Biochemist: What surface of the target does the binder cover?

Structural biologist: A mostly helical patch of a cold-shock DNA-binding domain protein from Brevibacterium, where acidic side chains lie beside hydrophobic ones. The structures and all effects on binding are computed, so treat them as plausible estimates rather than measurements.

Biochemist: The target sequence is: MPVGRVKWFDQEKGFGFVTSDEGDMFLHQTALPDGVKVAPGTRLEFDVVDGRRGKQVLKARLIDAVKRNRDPKKTADMIDDVITLLEDTSAGLRQGRFPDPVFSNKVAEVLRHIADDLEG

The starting binder, a nanobody, is: QVQLVESGGGLVQSGDSLRLSCTASGRGFHKYSLGWYRQAPGKRRELVADISRSGSTNYADSVKGRFTISRDNTKDTVYLQMNSLKPEDTAVYYCNADLTSINFHYWGKGTQVTVSS

Backbone model:
Amino acid sequence: MPVGRVKWFDQEKGFGFVTSDEGDMFLHQTALPDGVKVAPGTRLEFDVVDGRRGKQVLKARLIDAVKRNRDPKKTADMIDDVITLLEDTSAGLRQGRFPDPVFSNKVAEVLRHIADDLEG
Amino acid sequence: QVQLVESGGGLVQSGDSLRLSCTASGRGFHKYSLGWYRQAPGKRRELVADISRSGSTNYADSVKGRFTISRDNTKDTVYLQMNSLKPEDTAVYYCNADLTSINFHYWGKGTQVTVSS
């Protein structure tokens, strides 16, 4: 099964494109599961067919939705904890210092997790 | 960032008491869970005791009833009172500050505790 990421998607017009190792492919909302919305960067697993305007996605499934088990209390606790790290980061940056890469990568990892949780 | 400095280690005899202190520099001490870990030669670092932001404590079975952890947020300090010390308590003791929900830790450099027979 090919995999790719949503390049862009127009929610009002109901179409967009997915980028993959095999190039860009047309994505129509009818290829998505009912009630599913996508955004740039959303990871999809899909079938591909040749259409009149090139390759297009036929059936898609969200990869990331299977891995996200959202718990609002846990997300709130993570937010409270990362704020503590962000306060230190901001203070250091104002003094002209970036954090070391290990610290920076941890903060970024946590922020990405929180962003994913909030987007749903 | 937080720096942790332990003090109070030393050489004592079996049955003696010792009090370890760990002072933090930096911001937000009250936001961390604090702990003491220890590592004897050739062994893994193990949890000895921890104390949450709200003051809830937890102890390893091997030290229950002998050791007491406490914190003083006005002095940015966590303590470990060690009573009835045994030779098997001999280890380097490390202070730890923990943001539990994101599994982020600061560690001190450690202080040696040696308990002779």

How do they meet?

Structural biologist: Numbering sequentially along each chain, the binder's CDR3 loop lies against target Asp77, Met78, Asp81, Thr84, Leu85, Phe103, Lys106 and Val110. From CDR1, Lys31 and Tyr32 rest on target Thr84, and Lys31 forms a salt bridge with target Glu87. Arg53 in CDR2 forms another with target Asp81.

Biochemist: Does Ser101Ala, in CDR3, reduce the binder's affinity for the target?

Structural biologist: No, predicted affinity increases. Serine's side-chain hydrogen bond to target Asp81 goes, but alanine keeps the backbone bond to it and the packing on target Asp77 and Met78. The binder's Thr100 also gains a backbone hydrogen bond to Asp81, which may more than repay the loss. This design becomes the current lead.

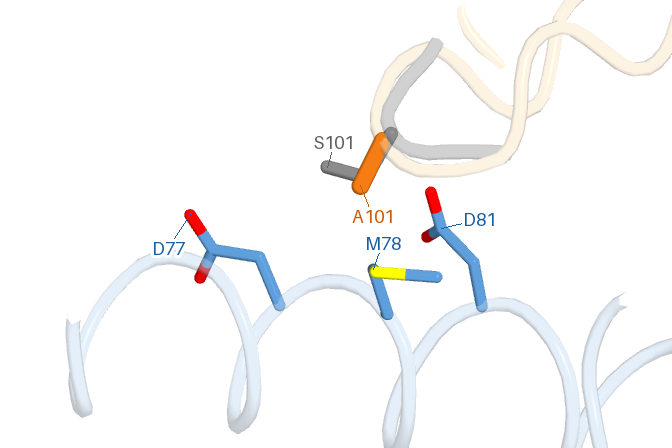
Ser101Ala beside target Asp77, Met78 and Asp81, with the old side chain gray, the new one orange and target residues blue. Each close-up shows one of several predicted models, with close polar atoms joined by dashes; only those that persist from model to model count as bonds in the text.

Biochemist: Is the Asn103His variant, also in CDR3, going to bind worse?

Structural biologist: No, about equally in the prediction. Both side chains only graze target Lys106, so there is little to gain or lose. The current lead keeps asparagine.

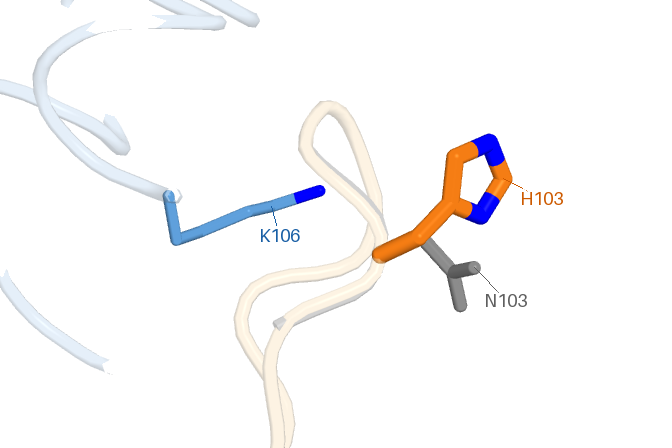
Asn103His near target Lys106.

Biochemist: Should Leu99Val, in the same loop, keep, gain or lose binding?

Structural biologist: It is expected to lose a great deal. Leucine lies against target Asp81, Thr84 and Leu85, and with valine the binder has no reliable placement. Valine is shorter and branches next to the backbone, so it may be unable to fill the same space.

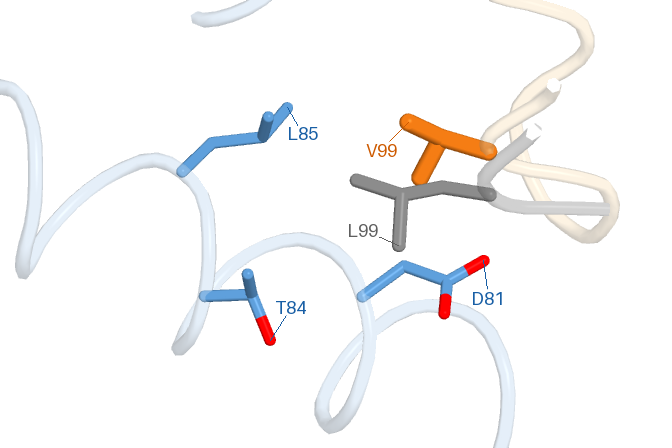
Leu99Val with target Asp81, Thr84 and Leu85.

Biochemist: Is Phe104Trp, in CDR3, likely to make the binder stickier?

Structural biologist: Yes, it is predicted to be stickier. In the current lead, phenylalanine contacts target Leu85, Phe103 and Lys106. Tryptophan keeps these and reaches target Val102, so its larger ring probably buries more of the hydrophobic patch. It joins Ala101 in the current lead.

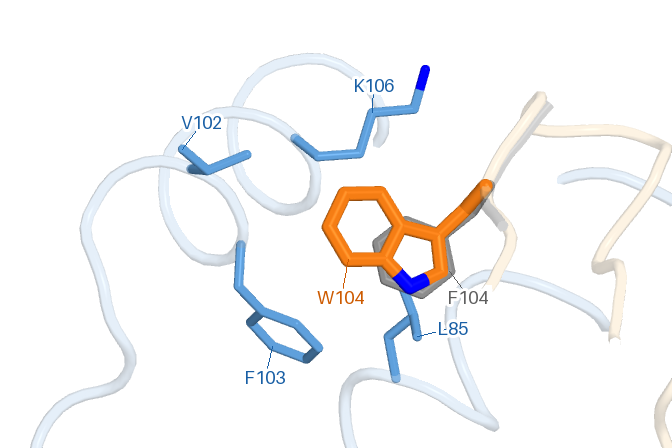
Phe104Trp with target Leu85, Val102, Phe103 and Lys106.

Biochemist: Does Tyr32Asn, in CDR1, reduce affinity?

Structural biologist: Yes, computed affinity falls. Tyrosine rests on target Thr84, while the smaller, more polar asparagine makes no lasting contact. The binder's Ala101 picks up packing on target Asp81, apparently too little to compensate.

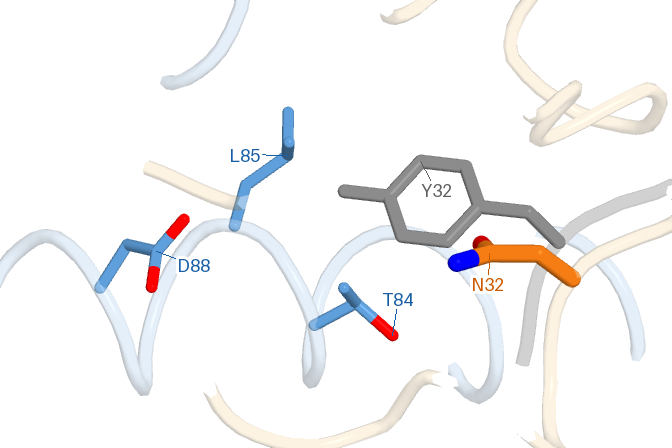
Tyr32Asn with target Thr84, Leu85 and Asp88.

Biochemist: Will Trp104Val bind worse?

Structural biologist: Yes, far worse in the prediction. Valine still touches target Leu85 and Lys106 but loses target Val102 and Phe103. Being hydrophobic seems insufficient here without the breadth to span the patch.

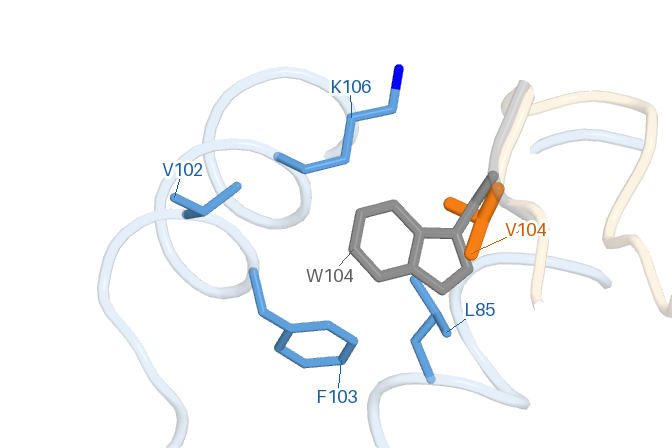
Trp104Val with target Leu85, Val102, Phe103 and Lys106.

Biochemist: Would you expect Asn103Ser to keep, gain or lose binding?

Structural biologist: It is predicted to keep it. Serine brushes target Lys106 just as asparagine and histidine do, suggesting that this side chain contributes little. Asparagine stays.

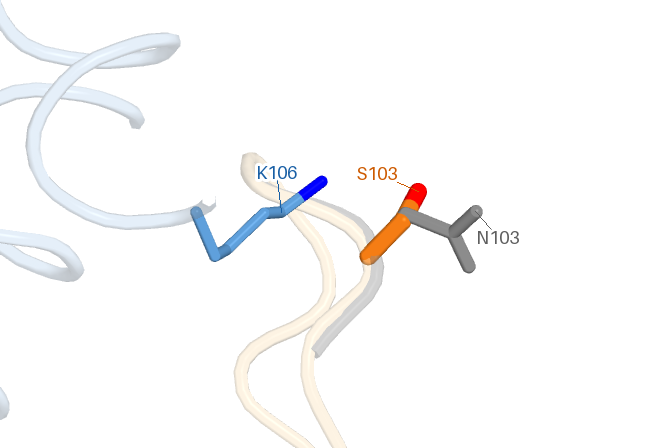
Asn103Ser near target Lys106.

Biochemist: Is Leu99Arg likely to make the binder stickier?

Structural biologist: No, it is predicted to be much less sticky, and no dependable binding arrangement emerges. A positive charge might seem attractive near target Asp81, but leucine also covers target Thr84 and Leu85. A long, charged side chain is probably a poor replacement for that compact hydrophobic contact.

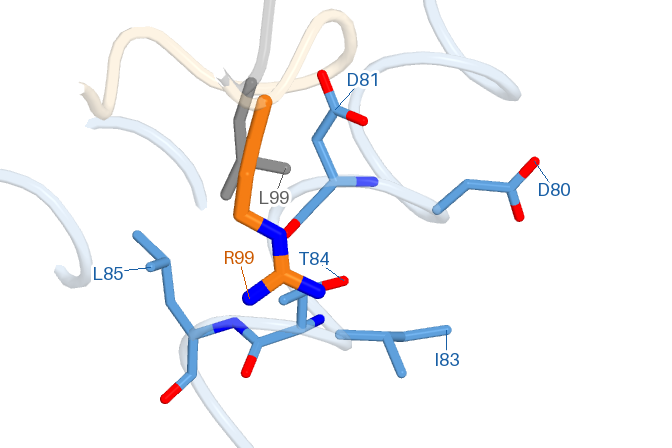
Leu99Arg laid onto the earlier design's pose, with target Asp80, Asp81, Ile83, Thr84 and Leu85.

Biochemist: Does Trp104Tyr reduce affinity?

Structural biologist: Yes, modelled affinity decreases. Tyrosine holds on to target Leu85, Phe103 and Lys106 but misses target Val102, as phenylalanine does. The loss is milder than with valine, which fits a preference for a broad aromatic surface. Tryptophan stays.

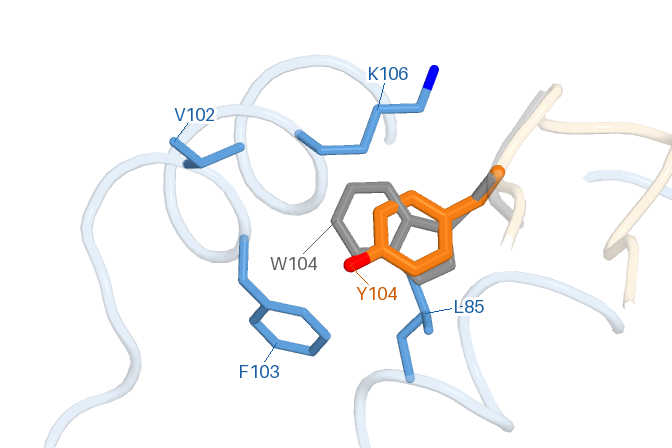
Trp104Tyr with target Leu85, Val102, Phe103 and Lys106.

Biochemist: Is Leu99Gln going to bind worse?

Structural biologist: Yes, it is expected to bind far worse. Leucine's fit against target Asp81, Thr84 and Leu85 again gives way to an uncertain placement. Glutamine is close to leucine in size, but its polar amide may be costly to bury there.

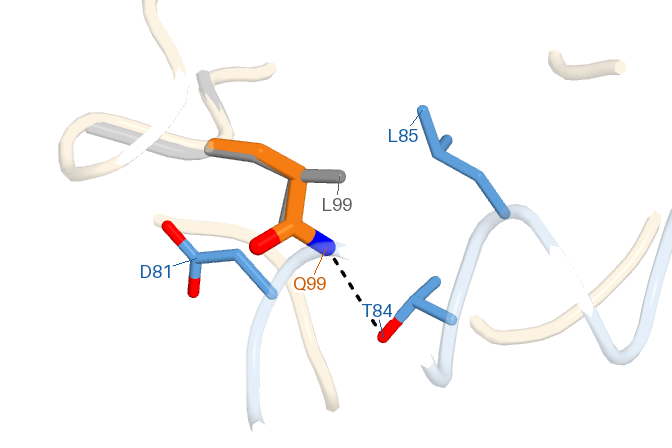
Leu99Gln with target Asp81, Thr84 and Leu85.

Biochemist: Does Tyr32Gly keep, gain or lose binding?

Structural biologist: It loses binding in the prediction. Tyrosine's contact with target Thr84 disappears, and the binder's Lys31 loses both its packing on Thr84 and its salt bridge to target Glu87. Binder Arg27 now leans on Glu87, while binder Tyr106 meets target Leu85 and hydrogen-bonds to target Asp88. Removing the ring seems to rearrange the interface, and the new contacts fall short of compensating.

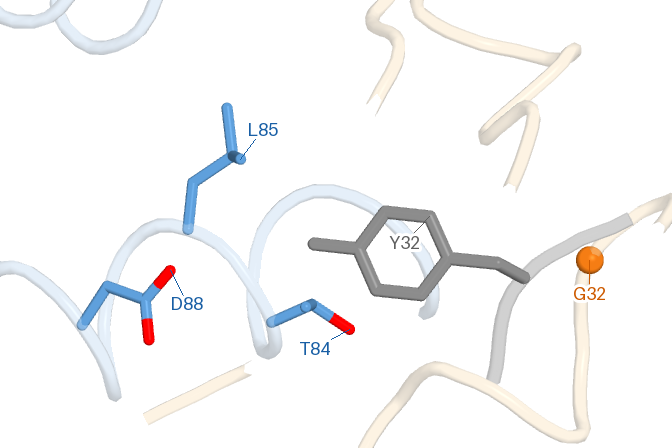
Tyr32Gly with target Thr84, Leu85 and Asp88.

Biochemist: Is Ile102Val, in CDR3, likely to make the binder stickier?

Structural biologist: No, it is computed to be less sticky. Valine preserves the packing on target Met78, Asp81 and Val110 and the backbone hydrogen bond to target Lys106, but no longer reaches target Leu85. Isoleucine's extra carbon probably completes the hydrophobic fit.

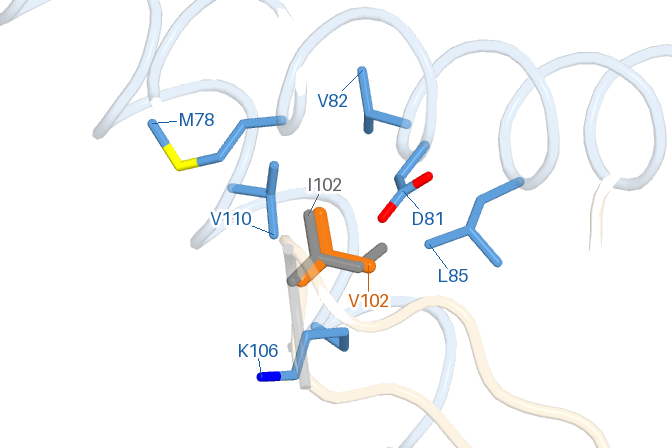
Ile102Val with target Met78, Asp81, Val82, Leu85, Lys106 and Val110.

Biochemist: Does Tyr32His reduce affinity?

Structural biologist: Yes, predicted affinity drops. Histidine offers a ring, but a smaller, more polar one that scarcely reaches target Thr84. Together with asparagine and glycine, it suggests that the contact needs tyrosine's bulk.

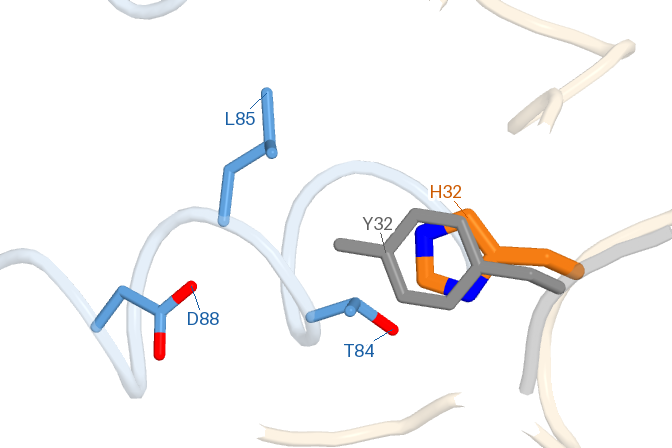
Tyr32His with target Thr84, Leu85 and Asp88.

Biochemist: Will Gly28Asn, in CDR1, bind worse?

Structural biologist: No, it is predicted to bind better. Glycine has no consistent contact, whereas asparagine settles against target Thr84 and hydrogen-bonds to target Glu87. An amide can donate a hydrogen bond to a carboxylate, which likely suits this acidic edge. The current lead now carries Asn28, Ala101 and Trp104.

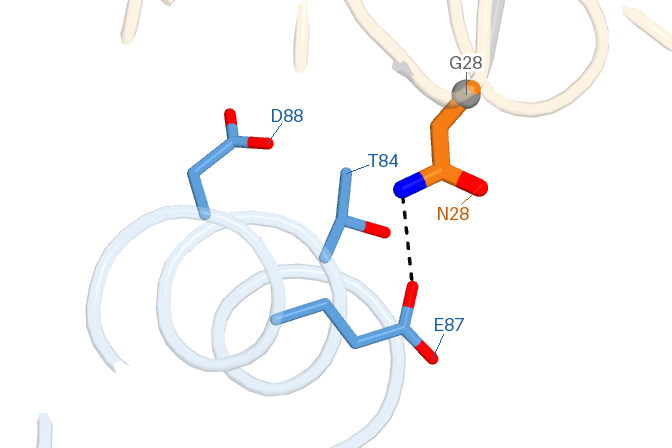
Gly28Asn with target Thr84, Glu87 and Asp88.

Biochemist: With Asn28 present, does Ile102Val keep, gain or lose binding?

Structural biologist: It is again expected to lose binding. Valine gives up target Leu85 while retaining isoleucine's other contacts. The added CDR1 contacts do not appear to relax the need for reach here, so isoleucine stays.

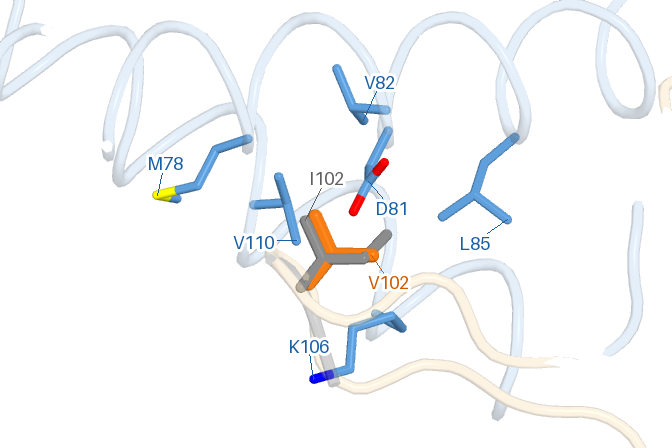
Ile102Val in the Asn28 design, with target Met78, Asp81, Val82, Leu85, Lys106 and Val110.

Biochemist: Is Leu99Phe likely to make the binder stickier?

Structural biologist: No, far less sticky by the prediction. Phenylalanine touches target Asp81, Thr84 and Leu85 just as leucine does, so those contacts alone don't explain it. Elsewhere, binder Thr100 loses its backbone bond to Asp81, and binder Asn28 switches its hydrogen bond from target Glu87 to Asp88. Binder Tyr32 also bonds to Asp88, and binder Tyr106 meets Leu85. The bulkier ring may push the binder out of its preferred seating.

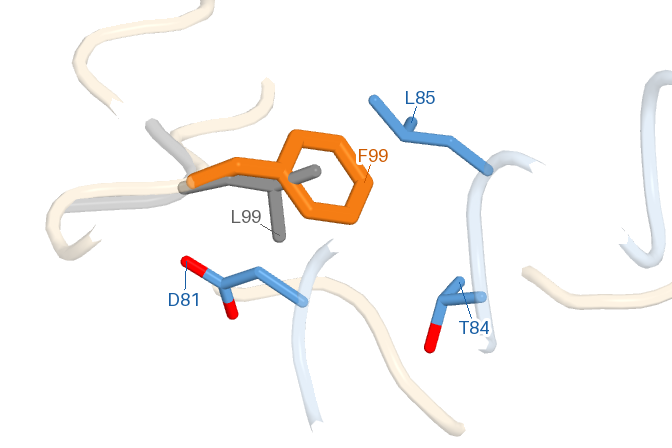
Leu99Phe with target Asp81, Thr84 and Leu85.

Biochemist: Does Asn58Asp, in CDR2, reduce affinity?

Structural biologist: No, predicted affinity holds steady. Neither side chain stays in contact with the target, so the new charge is probably too distant to matter. The current lead is unchanged.

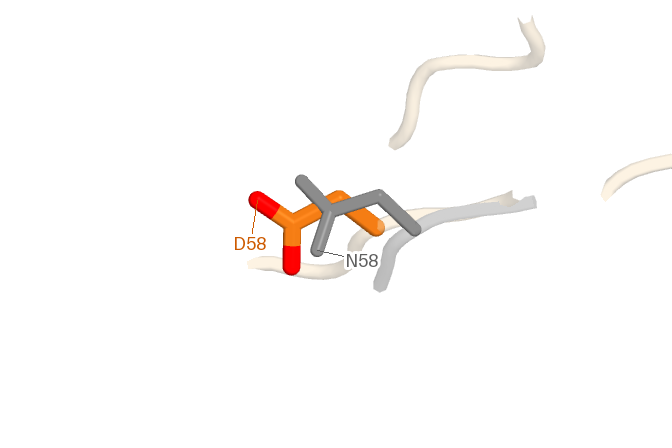
Asn58Asp, with no target residue close enough to be drawn.

Biochemist: Is Tyr106Ser, in CDR3, going to bind worse?

Structural biologist: Yes, worse in the prediction. Tyrosine only skims target Leu85 and Phe103, and serine has no lasting contact. So light a touch hardly explains the loss, though the ring might also support the binder's loop.

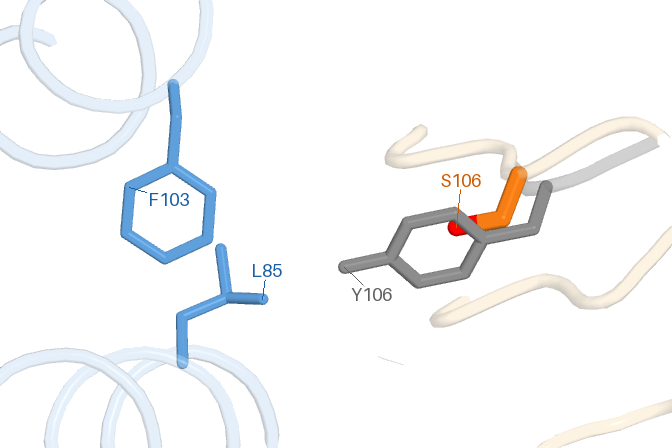
Tyr106Ser with target Leu85 and Phe103.

Biochemist: Does Leu99Val keep, gain or lose binding in the current lead?

Structural biologist: It is predicted to lose heavily, as before. Without leucine against target Asp81, Thr84 and Leu85, the binder has no convincing placement, even with Asn28 and Trp104 present. Smaller, larger, polar and charged replacements all fare badly, suggesting that both shape and hydrophobicity matter here.

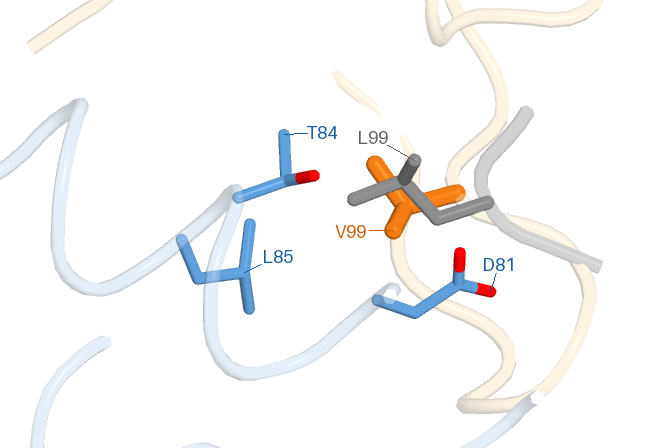
Leu99Val in the design carrying Asn28 and Trp104, with target Asp81, Thr84 and Leu85.

Biochemist: Which design comes out best overall?

Structural biologist: The one with the substitutions Gly28Asn, Ser101Ala and Phe104Trp. It is predicted to bind far better than the start, with moderate confidence in the interface. Its framework Gln1 also rests on target Phe103 and makes a backbone hydrogen bond to target Asp88.

Its sequence is: QVQLVESGGGLVQSGDSLRLSCTASGRNFHKYSLGWYRQAPGKRRELVADISRSGSTNYADSVKGRFTISRDNTKDTVYLQMNSLKPEDTAVYYCNADLTAINWHYWGKGTQVTVSS

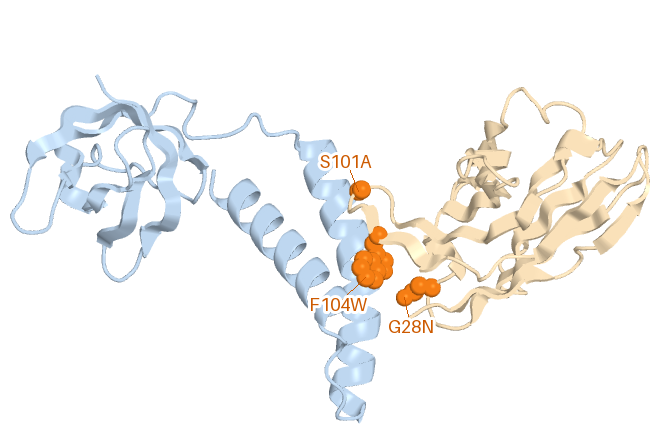
The final complex, with the target pale blue, the binder pale orange and the side chains that differ from the start as orange spheres.

Biochemist: So what does this target want from a binder?

Structural biologist: The predictions favor closely fitted hydrophobic side chains in CDR3, gathered around target Leu85. That means leucine at binder position 99, isoleucine at 102 to span target Met78, Leu85 and Val110, and tryptophan at 104 to reach target Val102 and Phe103. Tyrosines are favored at binder positions 32, against target Thr84, and 106, for less clear reasons.

Around that core, they favor partners for the target's acids. Alanine at binder position 101 goes with backbone hydrogen bonds to target Asp81, and asparagine at 28 bonds to target Glu87. The binder's Lys31 and Arg53 supply salt bridges, though no substitution tests their worth. Binder positions 58 and 103 tolerate the changes tried.

The predictions argue against shrinking the side chains at binder positions 32, 102, 104 and 106, and against replacing Leu99 with anything shorter, bulkier, polar or charged.